Edits to an antibody Fv against a Cro/Cl family transcriptional regulator

Target, a Cro/Cl family transcriptional regulator: MDRIPLSDFVSKNGQEETAALFGINQSAISKALSIGRKITVIVHSDGRIEAEEIKPFPSQVNKPREPV

Starting Fv: VH: EVQLVQSGAEVKKPGSSVKVSCKASGYTFNFSIIHWVRQAPGQGLEWIGEIILMLDKINYNQKFKDRATLTVDKSTSTAYMELSSLRSEDTAVYYCARLRYDPLTGSLENIWGQGTLVTVSS VL: DIQMTQSPSSVSASVGDRVTITCKASQGIGKNLAWYQQKPGKSPKLLIYAASNLQSGVPSRFSDSGSGTDFTLTISSLQPEDFATYFCQQLYSDTSTFGGGTKVEIK

Here is the predicted structure of the unmutated complex.
Amino acid sequence: MDRIPLSDFVSKNGQEETAALFGINQSAISKALSIGRKITVIVHSDGRIEAEEIKPFPSQVNKPREPV
Amino acid sequence: EVQLVQSGAEVKKPGSSVKVSCKASGYTFNFSIIHWVRQAPGQGLEWIGEIILMLDKINYNQKFKDRATLTVDKSTSTAYMELSSLRSEDTAVYYCARLRYDPLTGSLENIWGQGTLVTVSS
Amino acid sequence: DIQMTQSPSSVSASVGDRVTITCKASQGIGKNLAWYQQKPGKSPKLLIYAASNLQSGVPSRFSDSGSGTDFTLTISSLQPEDFATYFCQQLYSDTSTFGGGTKVEIK
Repeated sequence: MDRIPLSDFVSKNGQEETAALFGINQSAISKALSIGRKITVIVHSDGRIEAEEIKPFPSQVNKPREPV
Repeated sequence: EVQLVQSGAEVKKPGSSVKVSCKASGYTFNFSIIHWVRQAPGQGLEWIGEIILMLDKINYNQKFKDRATLTVDKSTSTAYMELSSLRSEDTAVYYCARLRYDPLTGSLENIWGQGTLVTVSS
Repeated sequence: DIQMTQSPSSVSASVGDRVTITCKASQGIGKNLAWYQQKPGKSPKLLIYAASNLQSGVPSRFSDSGSGTDFTLTISSLQPEDFATYFCQQLYSDTSTFGGGTKVEIK
């Protein structure tokens, strides 16, 4: 099992090709990279490919949002 | 139709090298893992190593690390396995295999070449 | 390296028999196991990947169970085309390994 940031995976394989691999639009890949989503591509030794995203917990954004 | 076509059988002397090729017809190797496996006469399967093309990464069985070299020519969709310092115990059928995941169907493509007999005569 | 111990080394069986082949890993591999069928003079063919996922086109009489270290391939009702040698492969570590194989022969 190998883990690689989406940015590095795209750099090696191309944006359009990566989008096709995941069955999504190239613009979705471009947007995810531009806004800095923490996406990791997982390559399994049997050839299976997955992606996962790490999001902040709790789900508070930097911009002022009045929780309380 | 996707096929892996391997180079022909070879007869080698001890101490020499062999380079086996594995060509994918009609396909690029992108998003593929290429495995190399051998089988001595009447014996089981022995993993030699792999190239993970989407990561530009090569993993070797430690037994072969000093003698085996795996390469790929992406422009010709051809993978190569070179084994040096041949011995009689290296006599085997050598296979290449391509593993590729299809995310649209959720299926795993697992395609093997026809095998290449390498005979090392003492 | 992770050693894969496969048993039995051979089995004699008749058409219609239930055949069970076991594979034991020297350390935990989760579900990172594949099963292959090989007929004489032919390349191996993938049957099951990631322990329990039946490859497209493989008959449903083939099944797998297990996780961690102990894995079982089962052929629920042996057919004439199932007489072959079967191999397990761990795909957990950077250095993959195969079991020793199990030859299924006509009784």

Numbering is sequential along each chain. Binder residues carry VH or VL, and all others belong to the target. Every structure and outcome here is a computed prediction, with no experimental measurement behind it.

The site combines helical residues (Phe9, Lys12, Asn13, Glu17, Leu21), strand residues (Asp2, Ile4, Val43, Gly47, Arg48, Ile49) and a loop at Ser45 and Asp46. At the start, VH Phe31 lies against the helical part, VH Met54 and VH Leu55 cover hydrophobic side chains, and VH Asp56 and VH Lys57 form salt bridges with Lys12 and Asp2, respectively. CDR-H3 and VL gather around the target stretch from Ser45 to Arg48. Each variant is built on and compared with the current lead, initially this starting design.

1. VH L55H with VH L99H underperforms in silico. In the current lead, VH Leu55 rests on target Asp2, Ile4 and Val43, and VH Leu99 on Asp46. The variant cannot be placed reliably, so its contacts are unknown. A polar imidazole may be a poor substitute for leucine beside Ile4 and Val43, though either edit could be responsible.

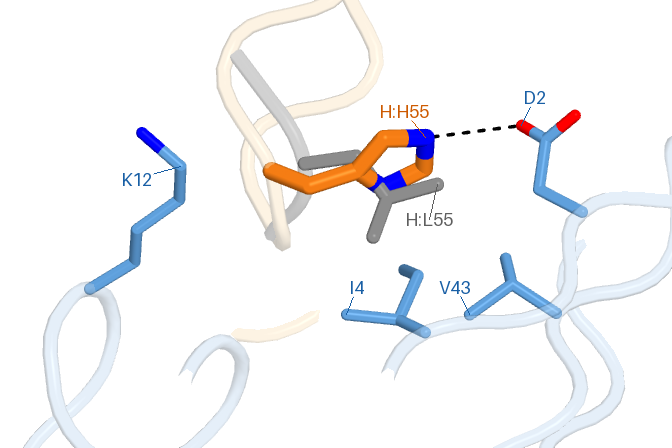
VH L55H beside target Asp2, Ile4, Lys12 and Val43, with the old side chain in gray, the new one in orange and target residues in blue. Here and below, any dashes link polar atoms that lie close in one sampled model; some don't hold up in repeat predictions, and the text doesn't count them.

2. VH I52L with VL Y49V leaves the modelled interface about level, and neither edit is kept. Both isomers at VH 52 only graze target Asp2 and Val43. VL Tyr49 lies against Arg48, whereas valine merely brushes Asp46. The VH Asp56 salt bridge to Lys12 and some packing on Ser45 also disappear, which suggests that these contacts are dispensable.

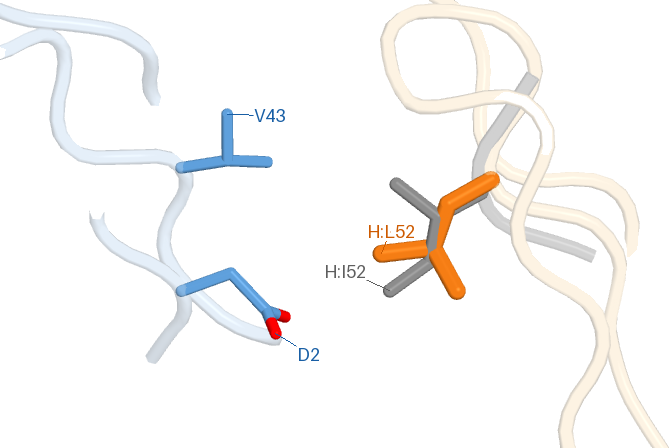
VH I52L with target Asp2 and Val43.

3. VH I33N with VH P103I is neither favored nor disfavored, so the current lead stays. VH Asn33 trades packing on target Ser45 for hydrogen bonds to the backbone of His44 and Ser45. VH Ile103 only skims Ala20, Leu21 and Gly23, where proline sits against Leu21. Elsewhere, hydrogen bonds form to Ser45 and Met1, while VH Phe31 loses Phe9 and VH Met54 loses Val43. Polar gains may be offsetting hydrophobic losses.

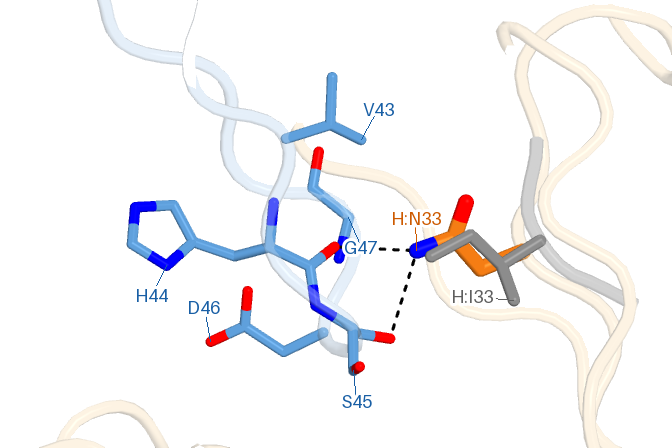
VH I33N with the target stretch from Val43 to Gly47.

4. With VH M54I and VH L108I, the modelled interface deteriorates sharply. VH Met54 reaches target Phe9, Val43 and Ile49 and makes a backbone hydrogen bond to Asn13, while VH Leu108 covers Gly47. No dependable arrangement emerges for the variant. Isoleucine branches close to the backbone and may lack methionine's flexible reach.

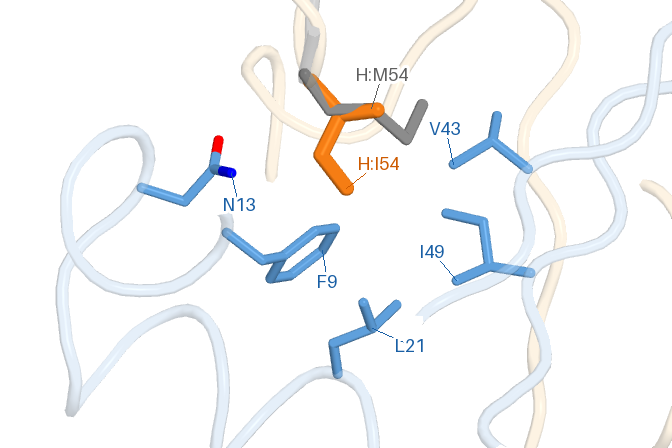
VH M54I among target Phe9, Asn13, Leu21, Val43 and Ile49.

5. VH I33A with VL Y92N is strongly disfavored by the calculation. VH Ile33 contacts target Ser45, and VL Tyr92 lightly meets Met1 and Ser45. Shrinking both may leave the target loop poorly supported, but the variant's geometry is too uncertain to confirm this.

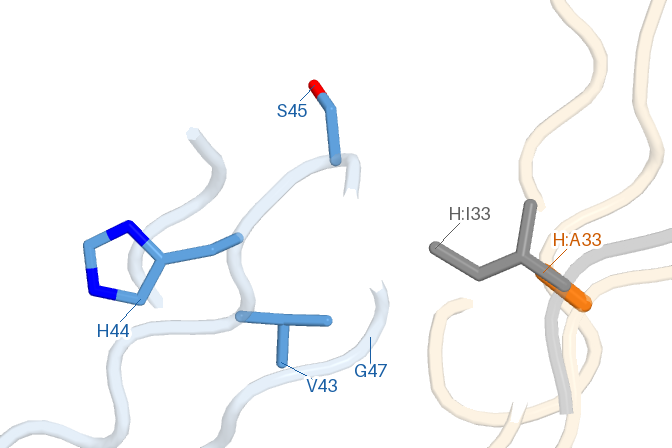
VH I33A near target Val43, His44, Ser45 and Gly47.

6. VH K57E with VH Y101I underperforms by a wide margin in silico. Before the edits, VH Lys57 pairs with target Asp2 and VH Tyr101 lies against Arg48; afterwards the complex has no trustworthy model. Glutamate would bring a negative charge toward Asp2, and isoleucine removes a flat ring suited to arginine. Either could contribute.

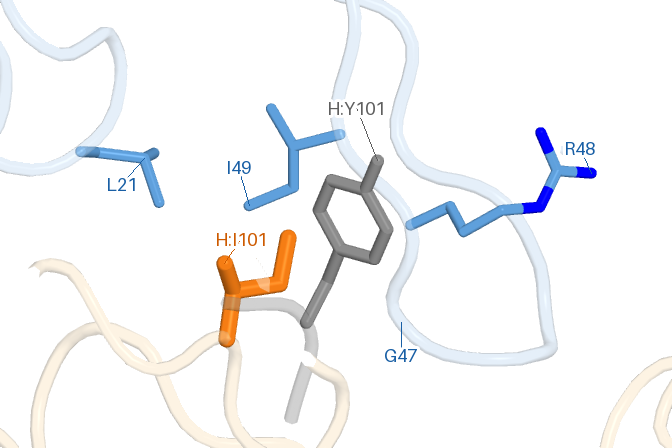
VH Y101I with target Leu21, Gly47, Arg48 and Ile49.

7. VH M54V with VH S107T is disfavored by the calculation. VH Ser107 has no lasting contact with the target, whereas VH Met54 spans Phe9, Val43 and Ile49. The new contacts are unresolved, but valine is plausibly too short for that patch, in keeping with variant 4.

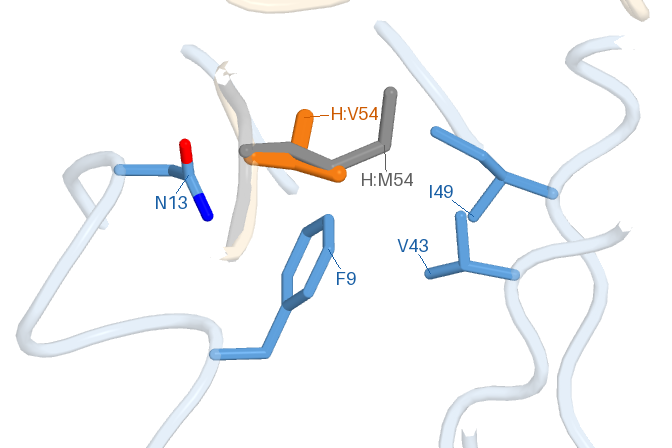
VH M54V facing target Phe9, Asn13, Val43 and Ile49.

8. After VH L55V and VL Y92V, the modelled interface deteriorates greatly. The edits shorten the leucine that covers target Asp2, Ile4 and Val43 and remove the ring bordering Met1 and Ser45. Lost reach is a reasonable guess, although neither valine can be located with confidence.

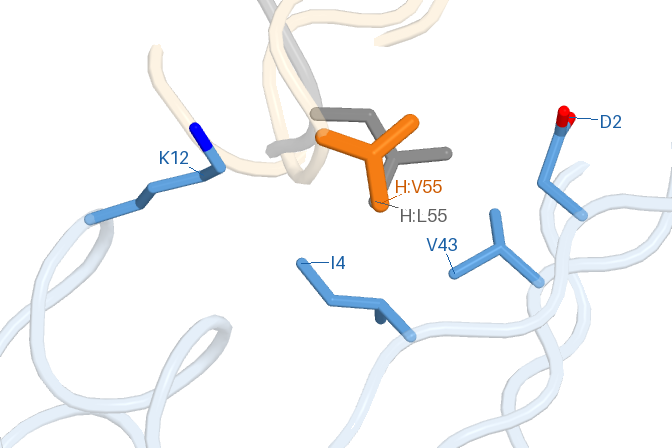
VH L55V next to target Asp2, Ile4, Lys12 and Val43.

9. VH L99I with VH Y101A underperforms the current lead in silico. The original side chains lie against target Asp46 and Arg48, respectively, and the variant's binding mode is unclear. Alanine cannot offer Arg48 the broad surface of tyrosine. That fits variant 6, though neither variant isolates the ring.

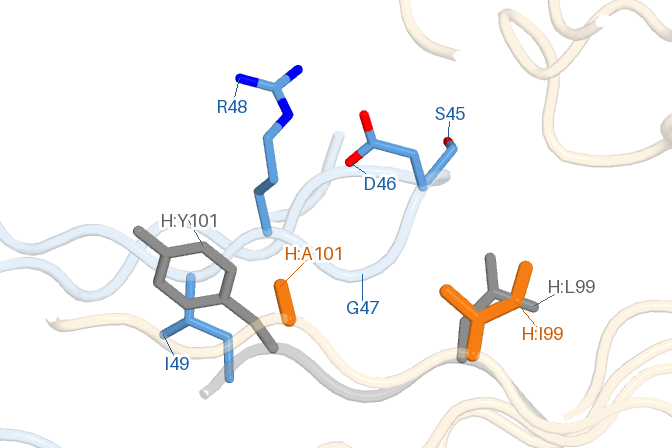
VH Y101A and VH L99I along target Ser45 to Ile49.

10. VH L55W with VL Y92W is heavily disfavored by the calculation. Bulky indoles replace the leucine on target Asp2, Ile4 and Val43 and the tyrosine near Met1 and Ser45, and no reliable complex results. Taken with variant 8, this suggests that shape matters at one or both positions, since smaller and larger hydrophobic pairs both fare badly.

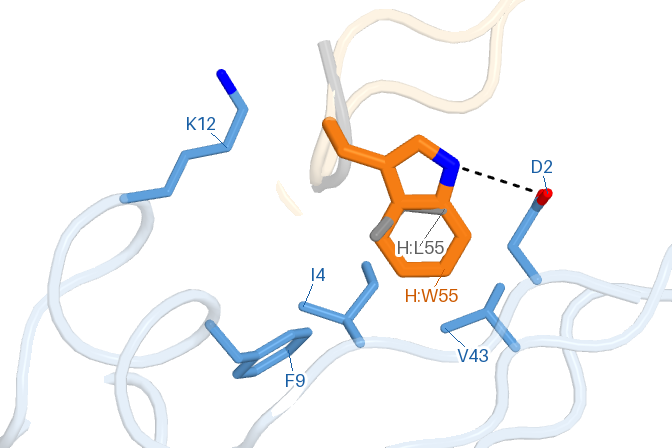
VH L55W with target Asp2, Ile4, Phe9, Lys12 and Val43.

11. With VH M54N and VH L99N, the modelled interface deteriorates. Short amides replace the methionine on target Phe9, Val43 and Ile49 and the leucine on Asp46, leaving the placement uncertain. At VH 54, asparagine probably lacks reach, and its amide would be costly to bury among nonpolar groups.

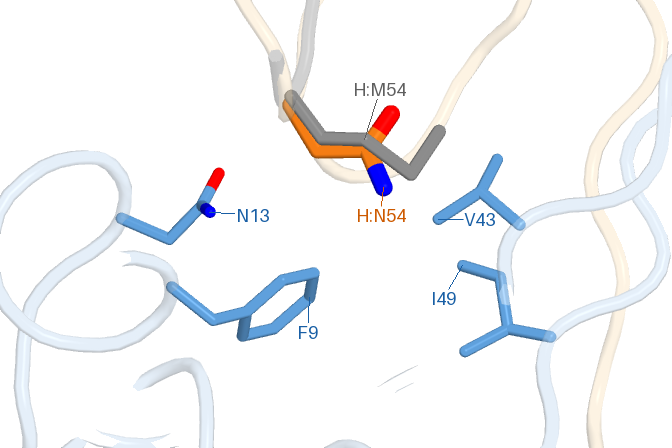
VH M54N beside target Phe9, Asn13, Val43 and Ile49.

12. VH F31I with VL L91P underperforms severely in silico, and the starting design remains the current lead. VH Phe31 covers target Phe9, Asn13, Glu17 and Leu21. VL Leu91 contacts Ser45 and Asp46, with a backbone hydrogen bond to Ser45. The new contacts cannot be read, but isoleucine may cover less of the helical surface, and proline may distort the backbone that meets Ser45.

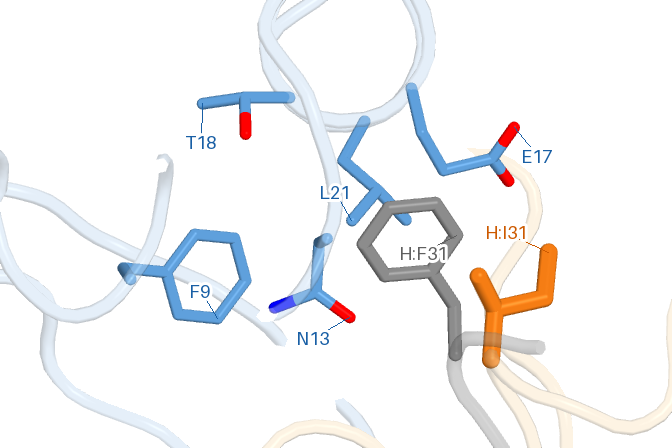
VH F31I against target Phe9, Asn13, Glu17, Thr18 and Leu21.

13. With VH L99F and VL N32Y, the modelled interface improves, and this variant becomes the current lead. VL Asn32 only grazes target Arg48, whereas tyrosine hydrogen-bonds to His44 and lies against His44 and Asp46. VH Phe99 touches Asp46 less than leucine does. VL Tyr92 gains a backbone hydrogen bond to Ser45, and VL Asp94 no longer sits near the like-charged Asp2, though some packing on Ser45 is lost. The new tyrosine, offering both a ring and a hydroxyl, seems the likelier contributor but is not tested alone.

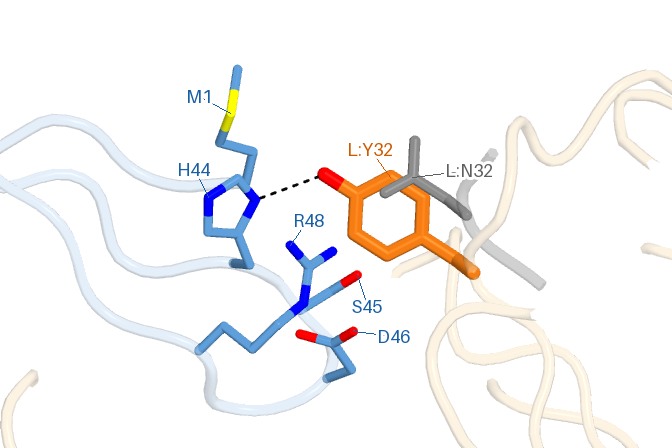
VL N32Y with target Met1, His44, Ser45, Asp46 and Arg48.

14. VH L53D with VH L104V outperforms the current lead in silico, and both edits are carried forward. Neither leucine holds a steady contact. Now VH Asp53 brushes target Asn13, and VH Val104 settles against Phe22, as does VH Pro103. VL Ala50 gains packing on Arg48, while VH Leu108 gives up Asp46, Gly47 and Arg48. Covering the aromatic Phe22 may outweigh that loss, although the aspartate could also help.

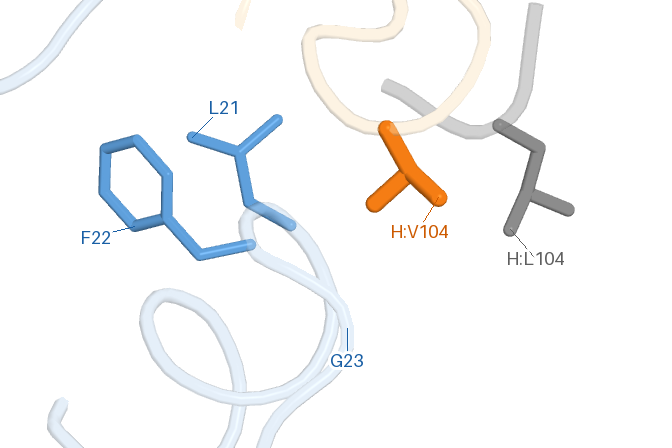
VH L104V near target Leu21, Phe22 and Gly23.

15. VH F99H with VL A50N is disfavored by the calculation and is dropped. Histidine, like phenylalanine, only skims target Asp46, and asparagine keeps alanine's packing on Arg48. VL Tyr32 gains a hydrogen bond to Arg48, and VH Tyr101 replaces VH Ile33 against Gly47. These contacts do not explain the decline.

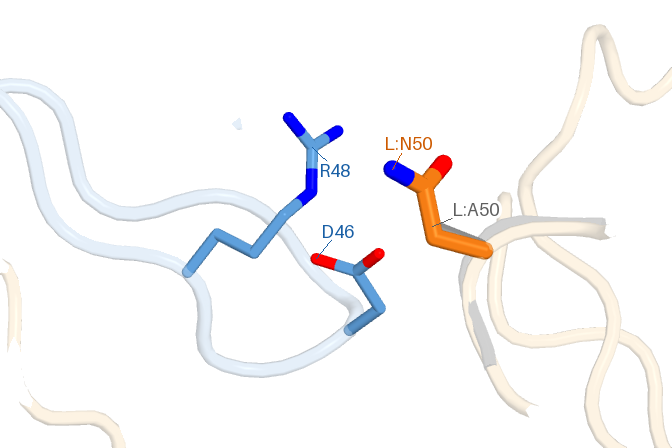
VL A50N beside target Asp46 and Arg48.

16. VH K57R with VL K31S is favored by the calculation and takes over as the current lead. Arginine preserves lysine's salt bridge to target Asp2, and neither residue at VL 31 engages the target steadily. The broad guanidinium group may pair better with the carboxylate, but the unchanged contacts leave the cause open.

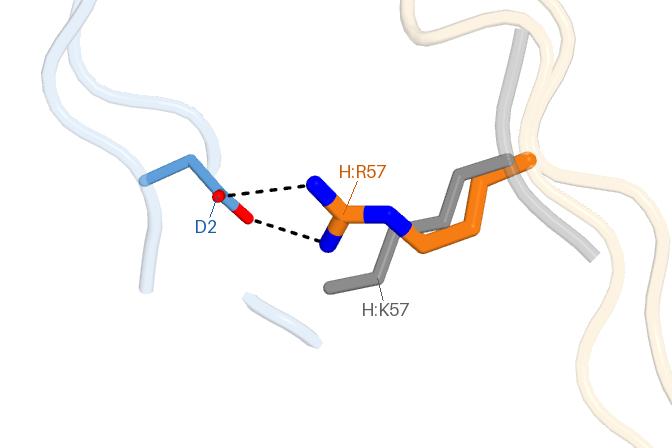
VH K57R with target Asp2.

17. With VH F31M and VL Y92V, the modelled interface deteriorates, so the current lead stands. Methionine retains phenylalanine's contacts with target Phe9, Asn13, Glu17 and Leu21, and VH Asn30 gains packing and a hydrogen bond at Glu17. At VL 92, however, the backbone hydrogen bond to Ser45 fades to a light touch. That loss, or the missing ring at VH 31, may account for the result.

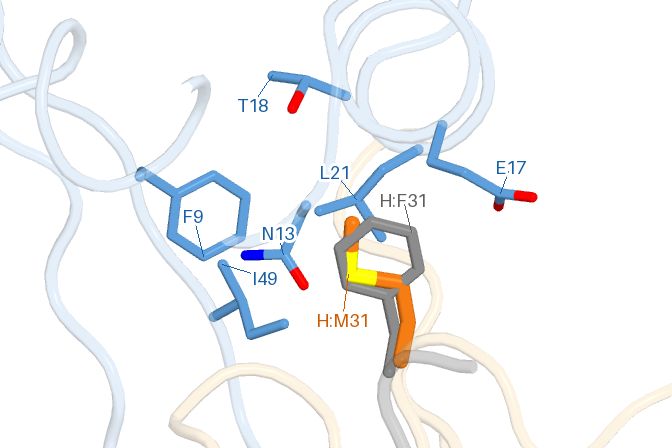
VH F31M among target Phe9, Asn13, Glu17, Thr18, Leu21 and Ile49.

18. VH F31W with VL A50D underperforms greatly in silico and is not kept. VL Asp50 adds a salt bridge to the existing packing on target Arg48, but VH Trp31 holds only Glu17 and Leu21, losing Phe9 and Asn13. The Fv shifts, gaining contacts at Ser45 while VH Tyr101 leaves Ile49, VH Val104 leaves Phe22 and VL Tyr32 leaves Asp46. An oversized ring or the new charge may drive the shift, and the salt bridge does not compensate.

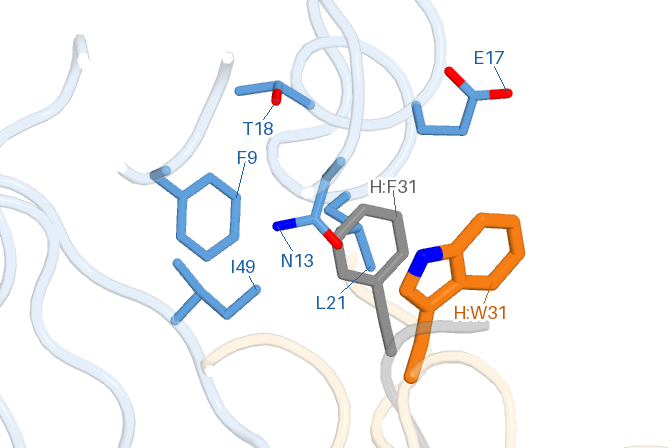
VH F31W with target Phe9, Asn13, Glu17, Thr18, Leu21 and Ile49.

The best design overall is variant 16, carrying VH L53D, K57R, L99F and L104V with VL K31S and N32Y. It far outperforms the start in silico, and its interface is predicted with confidence.

Final Fv: VH: EVQLVQSGAEVKKPGSSVKVSCKASGYTFNFSIIHWVRQAPGQGLEWIGEIIDMLDRINYNQKFKDRATLTVDKSTSTAYMELSSLRSEDTAVYYCARFRYDPVTGSLENIWGQGTLVTVSS VL: DIQMTQSPSSVSASVGDRVTITCKASQGIGSYLAWYQQKPGKSPKLLIYAASNLQSGVPSRFSDSGSGTDFTLTISSLQPEDFATYFCQQLYSDTSTFGGGTKVEIK

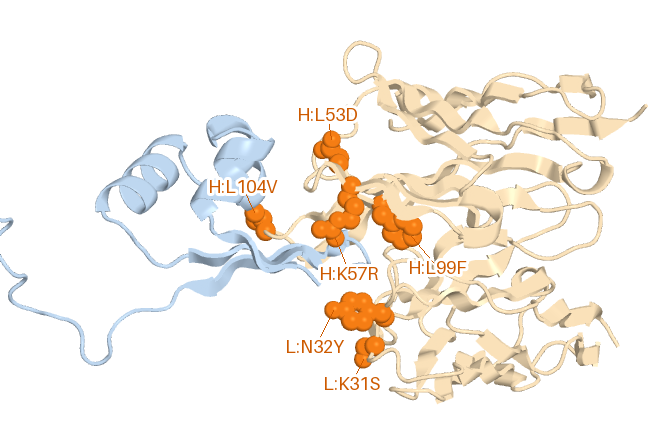
The whole final complex, with the target in pale blue, the binder in pale orange and side chains that differ from the start as orange spheres.

The predictions favor closely fitted hydrophobic cover: phenylalanine at VH 31 over target Phe9 and Leu21, flexible methionine at VH 54 across Phe9, Val43 and Ile49, leucine at VH 55 on Ile4 and Val43, and compact VH Pro103 and VH Val104 at Phe22. At the polar parts of the site, they favor a positive charge at VH 57 for Asp2, tyrosine at VL 32 for His44 and Asp46, aromatic VH Tyr101 and small VL Ala50 against Arg48, and backbone hydrogen bonds from VL 91 and VL 92 to Ser45.

Because the edits come in pairs, each preference is an inference. With that limit, the calculations argue against shorter or branched replacements at VH 54, resizing VH 31 or VH 55, a negative charge facing Asp2, proline at VL 91, and replacing the tyrosines at VH 101 and VL 92. Extra hydrogen bonds or salt bridges bring no predicted gain here when hydrophobic cover is lost along with them.